Designing a minibinder against MutT

How does a small protein grip a surface that is part oily and part charged? That is the problem at this site on the DNA mismatch repair protein MutT from Sporolactobacillaceae, where hydrophobic strands and a proline-rich loop sit alongside a polar helix. Every structure and outcome here comes from computation, and none has been confirmed by experiment.

The target sequence: MIRVDVAYAIILDEKQEKILMVENNRGNHNEWSLPGGEREKGETLEEAVTREVQEETGLAVEVGDVFSVNETFLDEQTHALFITMWANITGGTQEIQRPEEILAIEWKSLEEADRLMPYFPNGISALIQKHSNAVYHFESKV

Our 74-residue starting binder: DRVREEVDEALRKYPAIDAGVAERYMRNLDDLASADPDELFEAHAEIAAELSNEDLRDFRREFPVPMGLAYRRR

Co-folded model of the target and the binder:
Amino acid sequence: MIRVDVAYAIILDEKQEKILMVENNRGNHNEWSLPGGEREKGETLEEAVTREVQEETGLAVEVGDVFSVNETFLDEQTHALFITMWANITGGTQEIQRPEEILAIEWKSLEEADRLMPYFPNGISALIQKHSNAVYHFESKV
Amino acid sequence: DRVREEVDEALRKYPAIDAGVAERYMRNLDDLASADPDELFEAHAEIAAELSNEDLRDFRREFPVPMGLAYRRR
């Protein structure tokens, strides 16, 4: 069984009215998503989110608690966890770092985010409104 | 036919949805290994355009899009 962990960031503006999203170039289509990507071998979830946000948006973030987990089998051999983490901007300048992969960085209203991310069954806005979270605690690497 | 039952239920609850669109959506959800993610997301967008925000939230709760299909579009 192949294990895949994908880490995403929830980043809200100061008024908590908009969420940071990126437009991905997937080749034959474009797709809006949260900043994030596959956790690399040896990375913690915090490291993966921090790296992906910087690589995609140029922003530095502090990673908080778990927002949500989605679990699926991508096929008969691949088991995936999608771990979405709260994050707050601590620095950097919002700029596209990988123009071949990222076409745009935009602050989307929560209503538009709900339409763009149909895989949150009640909408990501509902989860944000109820303050969805679970404690994230990194203990150690061995 | 599970797909037919899901389409019929969706059309009863959400009559604004086009039957052909609902069928494309449900068929792709029925077999994720052979799903066409572009077709699924296009069908979802067409459904979303016909529903109020409230109905769309209920629709997605009943017939959720797996996050794994968005990932497979990579």

The binder meets the target through its third and fourth helices and its tail. We compare each mutant with the parent, meaning the best design so far.

1. We log Pro64 to Trp with Arg73 to Thr, and predicted affinity worsens sharply. In the parent, Pro64 rests on target Pro121 and Arg73 hydrogen-bonds to target His29. The mutant cannot be placed reliably, so contacts cannot tell us which swap matters.

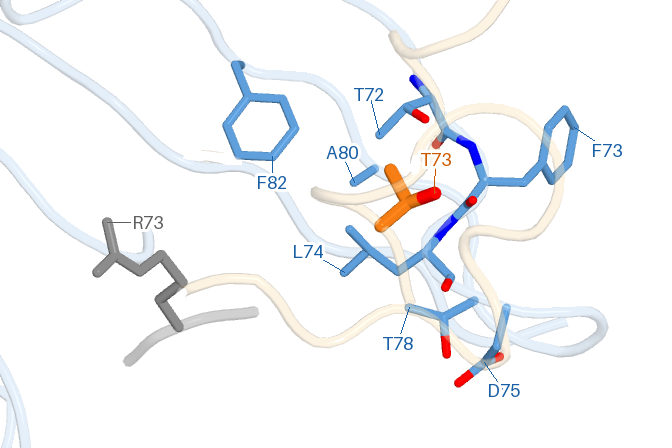
Arg73 to Thr, overlaid on the parent's pose near target Leu74, Asp75 and Phe82, with the old side chain gray, the new one orange and target residues blue. The close-ups each come from a single predicted structure, whose polar contacts are dashed; only those that persist from model to model count as bonds in the text.

2. For Phe41 to Trp with Asn53 to Ala, the model gives impaired binding. Phe41 lies against target Pro118, and Asn53 hydrogen-bonds to target Glu111. Alanine cannot make that bond, but the new pose is uncertain and neither swap can be singled out.

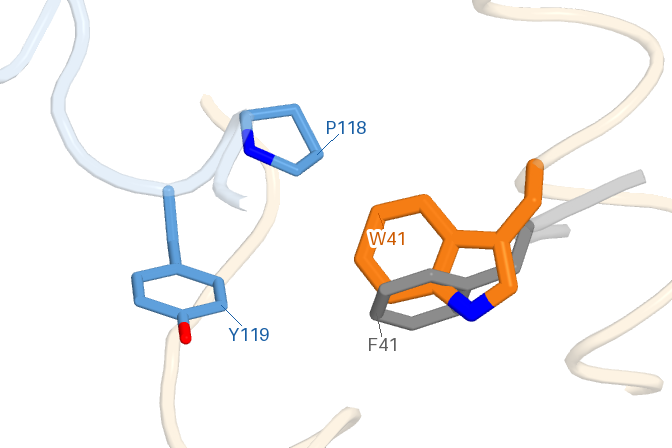
Phe41 to Trp, beside target Pro118 and Tyr119.

3. Arg74 to Tyr seems to diminish predicted affinity. Binder Arg74 sits against target Arg26, so we might expect removing its positive charge to help. With no dependable pose for the mutant, the drop goes unexplained.

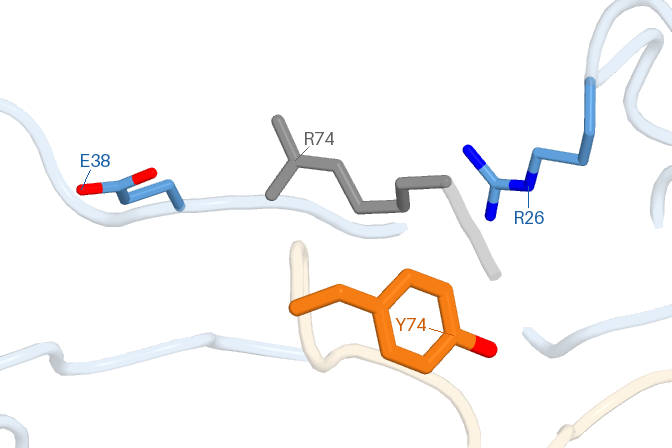
Arg74 to Tyr, overlaid on the parent's pose near target Arg26 and Glu38.

4. With His44 to Tyr and Ala45 to Met, predicted affinity is higher than the parent's. His44 rests on target Pro118; tyrosine keeps that contact and also reaches target Arg115, hydrogen-bonding to its backbone. Met45 grazes target Leu116, where alanine has no lasting contact. The new bond is a plausible cause, though the swaps are not separated. We carry both forward.

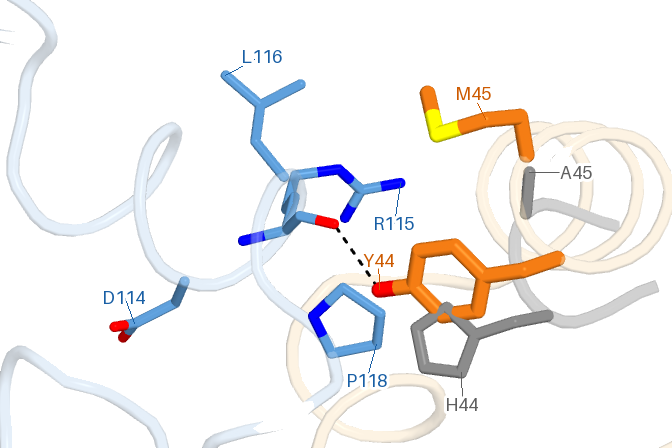
His44 to Tyr and Ala45 to Met, beside target Arg115, Leu116 and Pro118.

5. We log Arg61 to Leu, and predicted affinity improves. Arginine hydrogen-bonds to target Asn122, whereas leucine nestles against both Asn122 and Pro121. A compact hydrophobic side chain may suit the proline ring well enough to outweigh the lost bond. Leu61 joins the parent.

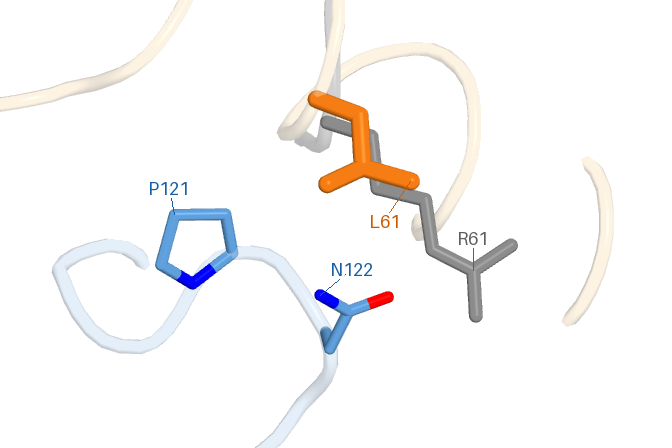
Arg61 to Leu, beside target Pro121 and Asn122.

6. The model's output for Tyr44 to Arg is severely impaired binding. We give up a ring on target Pro118 and a bond to the backbone of target Arg115. A flexible cation may be unwelcome beside that arginine, but the mutant's placement is too uncertain to say.

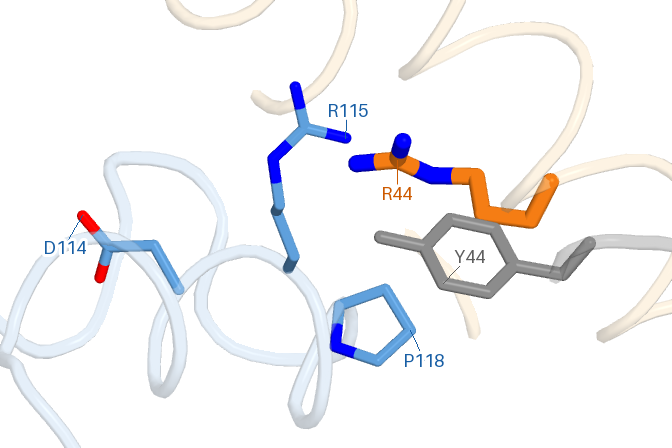
Tyr44 to Arg, near target Asp114, Arg115 and Pro118.

7. Tyr71 to Met appears to weaken modelled affinity. Tyrosine covers target Val4, Val6, Leu74 and Phe82 while hydrogen-bonding to target Glu38. Methionine only brushes Phe82. This patch apparently wants a broad ring with a polar tip.

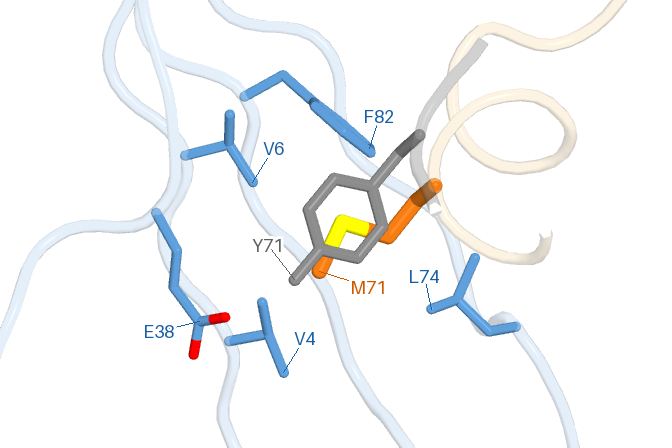
Tyr71 to Met, among target Val4, Val6, Glu38, Leu74 and Phe82.

8. The Arg60 to Ser mutant's predicted affinity is far lower than the parent's. Arginine lies along target Pro118 and Pro121 and hydrogen-bonds to the backbone at Asp114 and Pro121. Serine scarcely reaches Pro118, and is presumably too short to bridge the target's helix and loop.

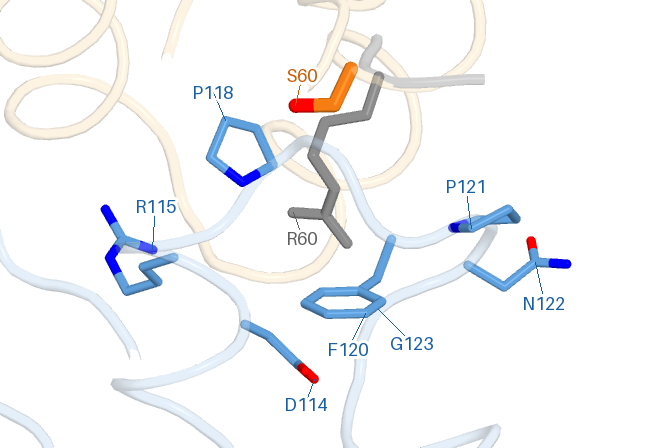
Arg60 to Ser, near target Asp114, Pro118 and Pro121.

9. We log Tyr44 to His with Met45 to Ala, and predicted affinity falls steeply. Histidine still meets target Pro118 but loses the bond to the backbone of Arg115, and alanine loses the light touch on target Leu116. The backbones of binder Ala48 and Leu51 also let go of Arg115. Reversing the earlier pair supports its value without dividing the credit.

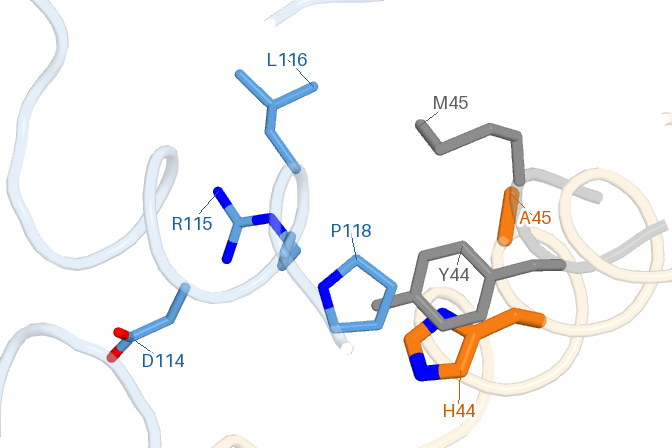
Tyr44 to His and Met45 to Ala, beside target Arg115, Leu116 and Pro118.

10. For Phe41 to Tyr, the model gives greatly improved binding. Phenylalanine by now rests on target His29 and Glu31. Tyrosine lies on Glu31 and Pro118 and hydrogen-bonds to the backbone of target Leu116. Binder Arg60 also gains a bond to the backbone of target Phe120, and binder Val65 meets target Tyr119. One added hydroxyl may settle this whole stretch of interface. We keep Tyr41.

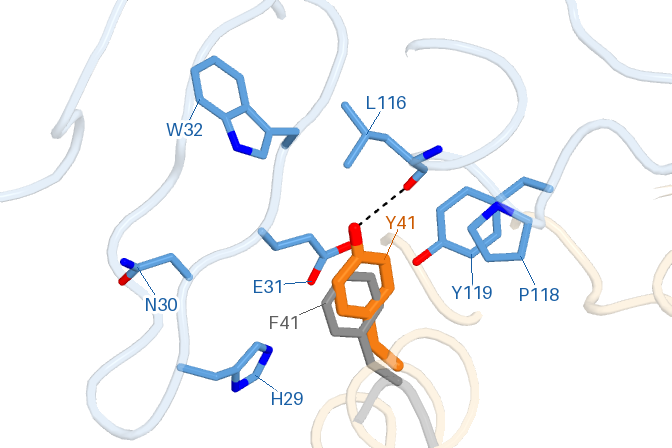
Phe41 to Tyr, near target His29, Glu31, Leu116 and Pro118.

11. Tyr41 to Phe with Leu51 to Ala seems to cut predicted affinity heavily. Phenylalanine stays on target Glu31 and Pro118 but cannot bond to Leu116. Position 51 goes from a backbone hydrogen bond with target Arg115 to a glancing contact. The missing hydroxyl fits what we just saw, though the alanine may contribute.

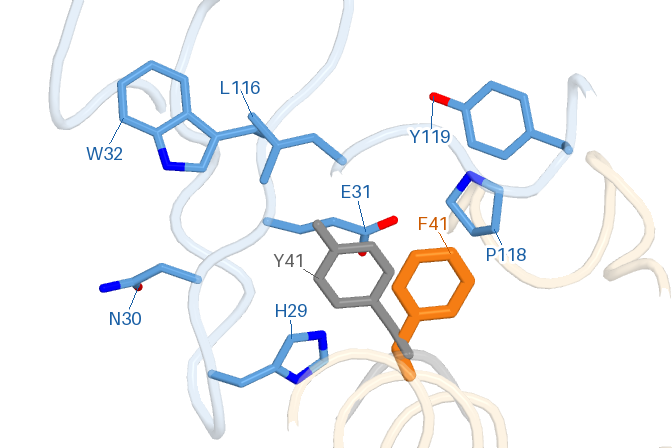
Tyr41 to Phe, near target Glu31, Leu116 and Pro118.

12. With Arg60 to Tyr and Tyr71 to Trp, predicted affinity is much lower than the parent's. Tyr60 touches target Pro118 but makes none of arginine's backbone bonds. Trp71 still covers the target's hydrophobic strands but loses the bond to target Glu38. Either loss could matter.

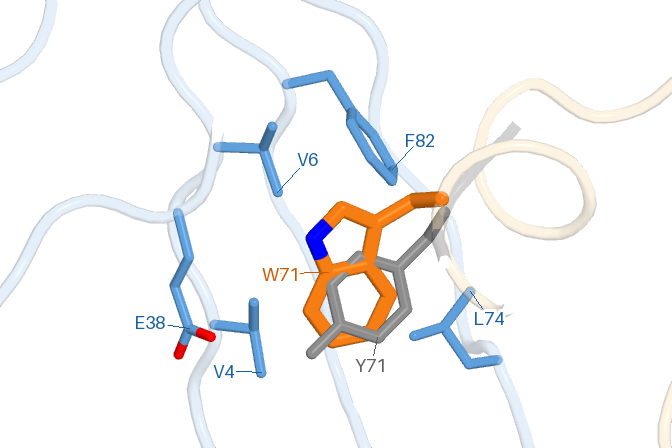
Tyr71 to Trp, among target Val4, Val6, Glu38, Leu74 and Phe82.

13. We log Tyr41 to His, and predicted affinity worsens. Histidine settles on target His29 and Glu31 and hydrogen-bonds to the backbone of Asn30, leaving Leu116 and Pro118. A polar ring is apparently not enough; tyrosine's reach to Leu116 seems to count.

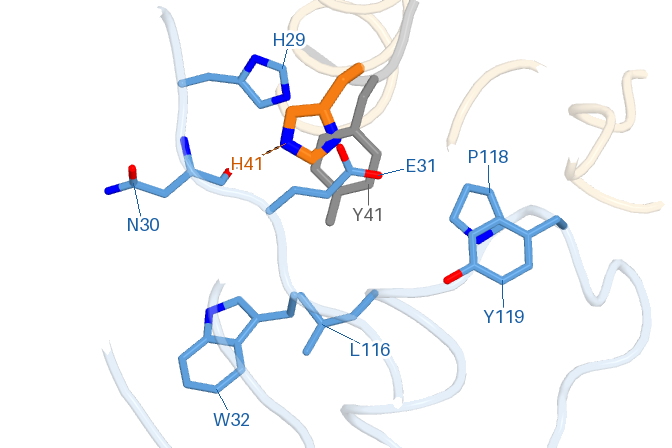
Tyr41 to His, near target His29, Asn30, Glu31, Leu116 and Pro118.

14. For Arg60 to Tyr alone, the model gives strongly impaired binding. The ring contacts target Pro118 and Gly123, but the bonds to the backbone at Asp114, Phe120 and Pro121 vanish, and binder Tyr41 loses its bond to target Leu116. So this swap is damaging even without Trp71. Neither serine nor tyrosine replaces arginine, probably because its guanidinium can donate several hydrogen bonds at once.

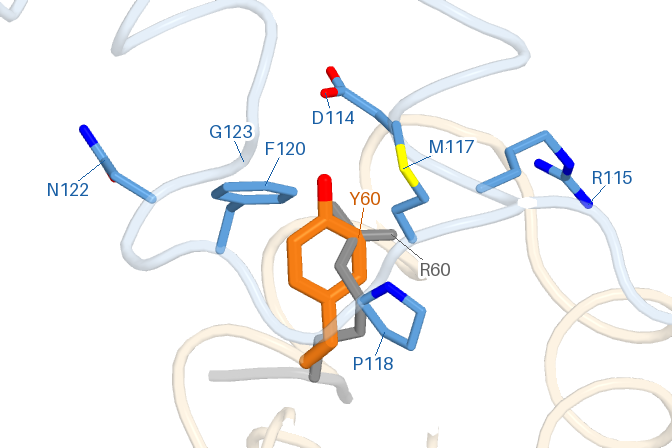
Arg60 to Tyr, near target Asp114, Pro118, Phe120 and Gly123.

15. Met45 to Tyr with Arg72 to Lys appears to reduce modelled affinity substantially. Where methionine makes only light contact, Tyr45 presses on target Leu116 and bonds to its backbone, while binder Tyr41 loses its own bond there. Lys72 gives up arginine's salt bridge to target Glu31 and merely skims target Leu74. The tyrosines may compete for one partner, but the lost salt bridge is also a candidate.

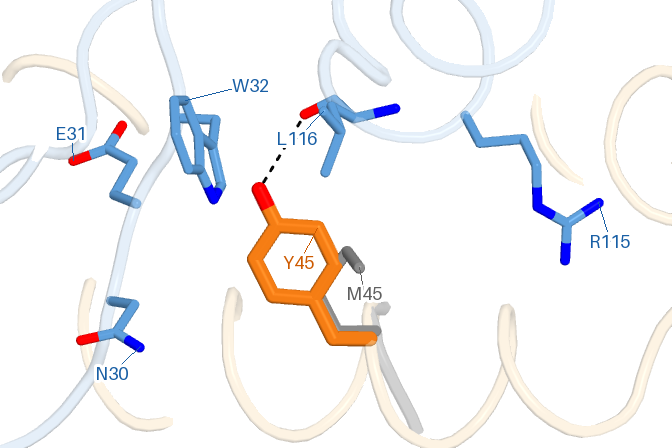
Met45 to Tyr, near target Glu31, Arg115 and Leu116.

16. The Met67 to Ser mutant's predicted affinity is lower than the parent's. Methionine fits among target Asn70, Phe82, Tyr119 and Phe120. Serine hydrogen-bonds to Asn70 and still touches Phe82, but leaves the other two rings. The new bond apparently cannot repay the lost hydrophobic contact.

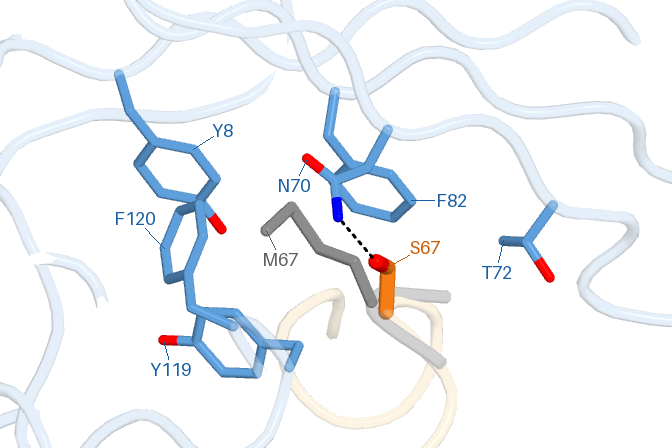
Met67 to Ser, among target Asn70, Phe82, Tyr119 and Phe120.

Our best design overall is mutant 10, which carries Phe41 to Tyr, His44 to Tyr, Ala45 to Met and Arg61 to Leu. It is predicted to bind far better than the starting binder, with a confidently modelled interface.

Its sequence: DRVREEVDEALRKYPAIDAGVAERYMRNLDDLASADPDELYEAYMEIAAELSNEDLRDFRLEFPVPMGLAYRRR

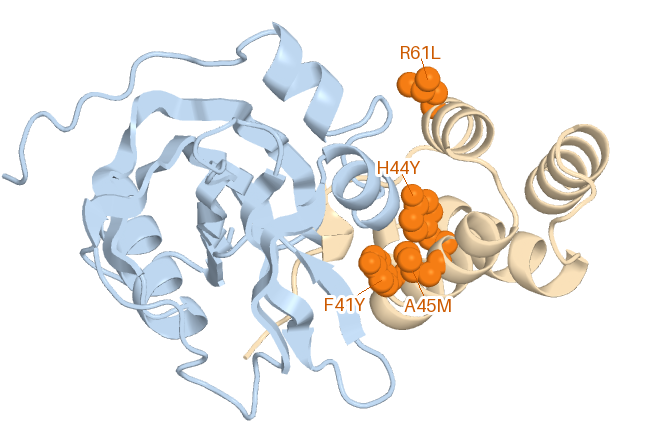
The final complex, with the target pale blue, the binder pale orange and the side chains that differ from the start as orange spheres.

So what does this target want? The predictions favor side chains that lie against its prolines while hydrogen-bonding to the exposed backbone from Asp114 to Pro121. On the binder, that means tyrosine at 41, arginine at 60 and tyrosine at 44, whose benefit we see together with Met45. They also favor leucine at 61 against target Pro121, methionine at 67 among the target's aromatic rings, and tyrosine at 71, covering the hydrophobic strands and bonding to target Glu38. Binder Asn53 and Arg72 add polar contacts with target Glu111 and Glu31, though neither is tested alone.

The predictions disfavor serine at 60 or 67, methionine at 71, arginine at 44, tyrosine at 60 or 74, and rings at 41 that miss target Leu116. They also warn against prizing a new hydrogen bond for its own sake: His41 and Ser67 each make one, and both are predicted to bind less well than their parent.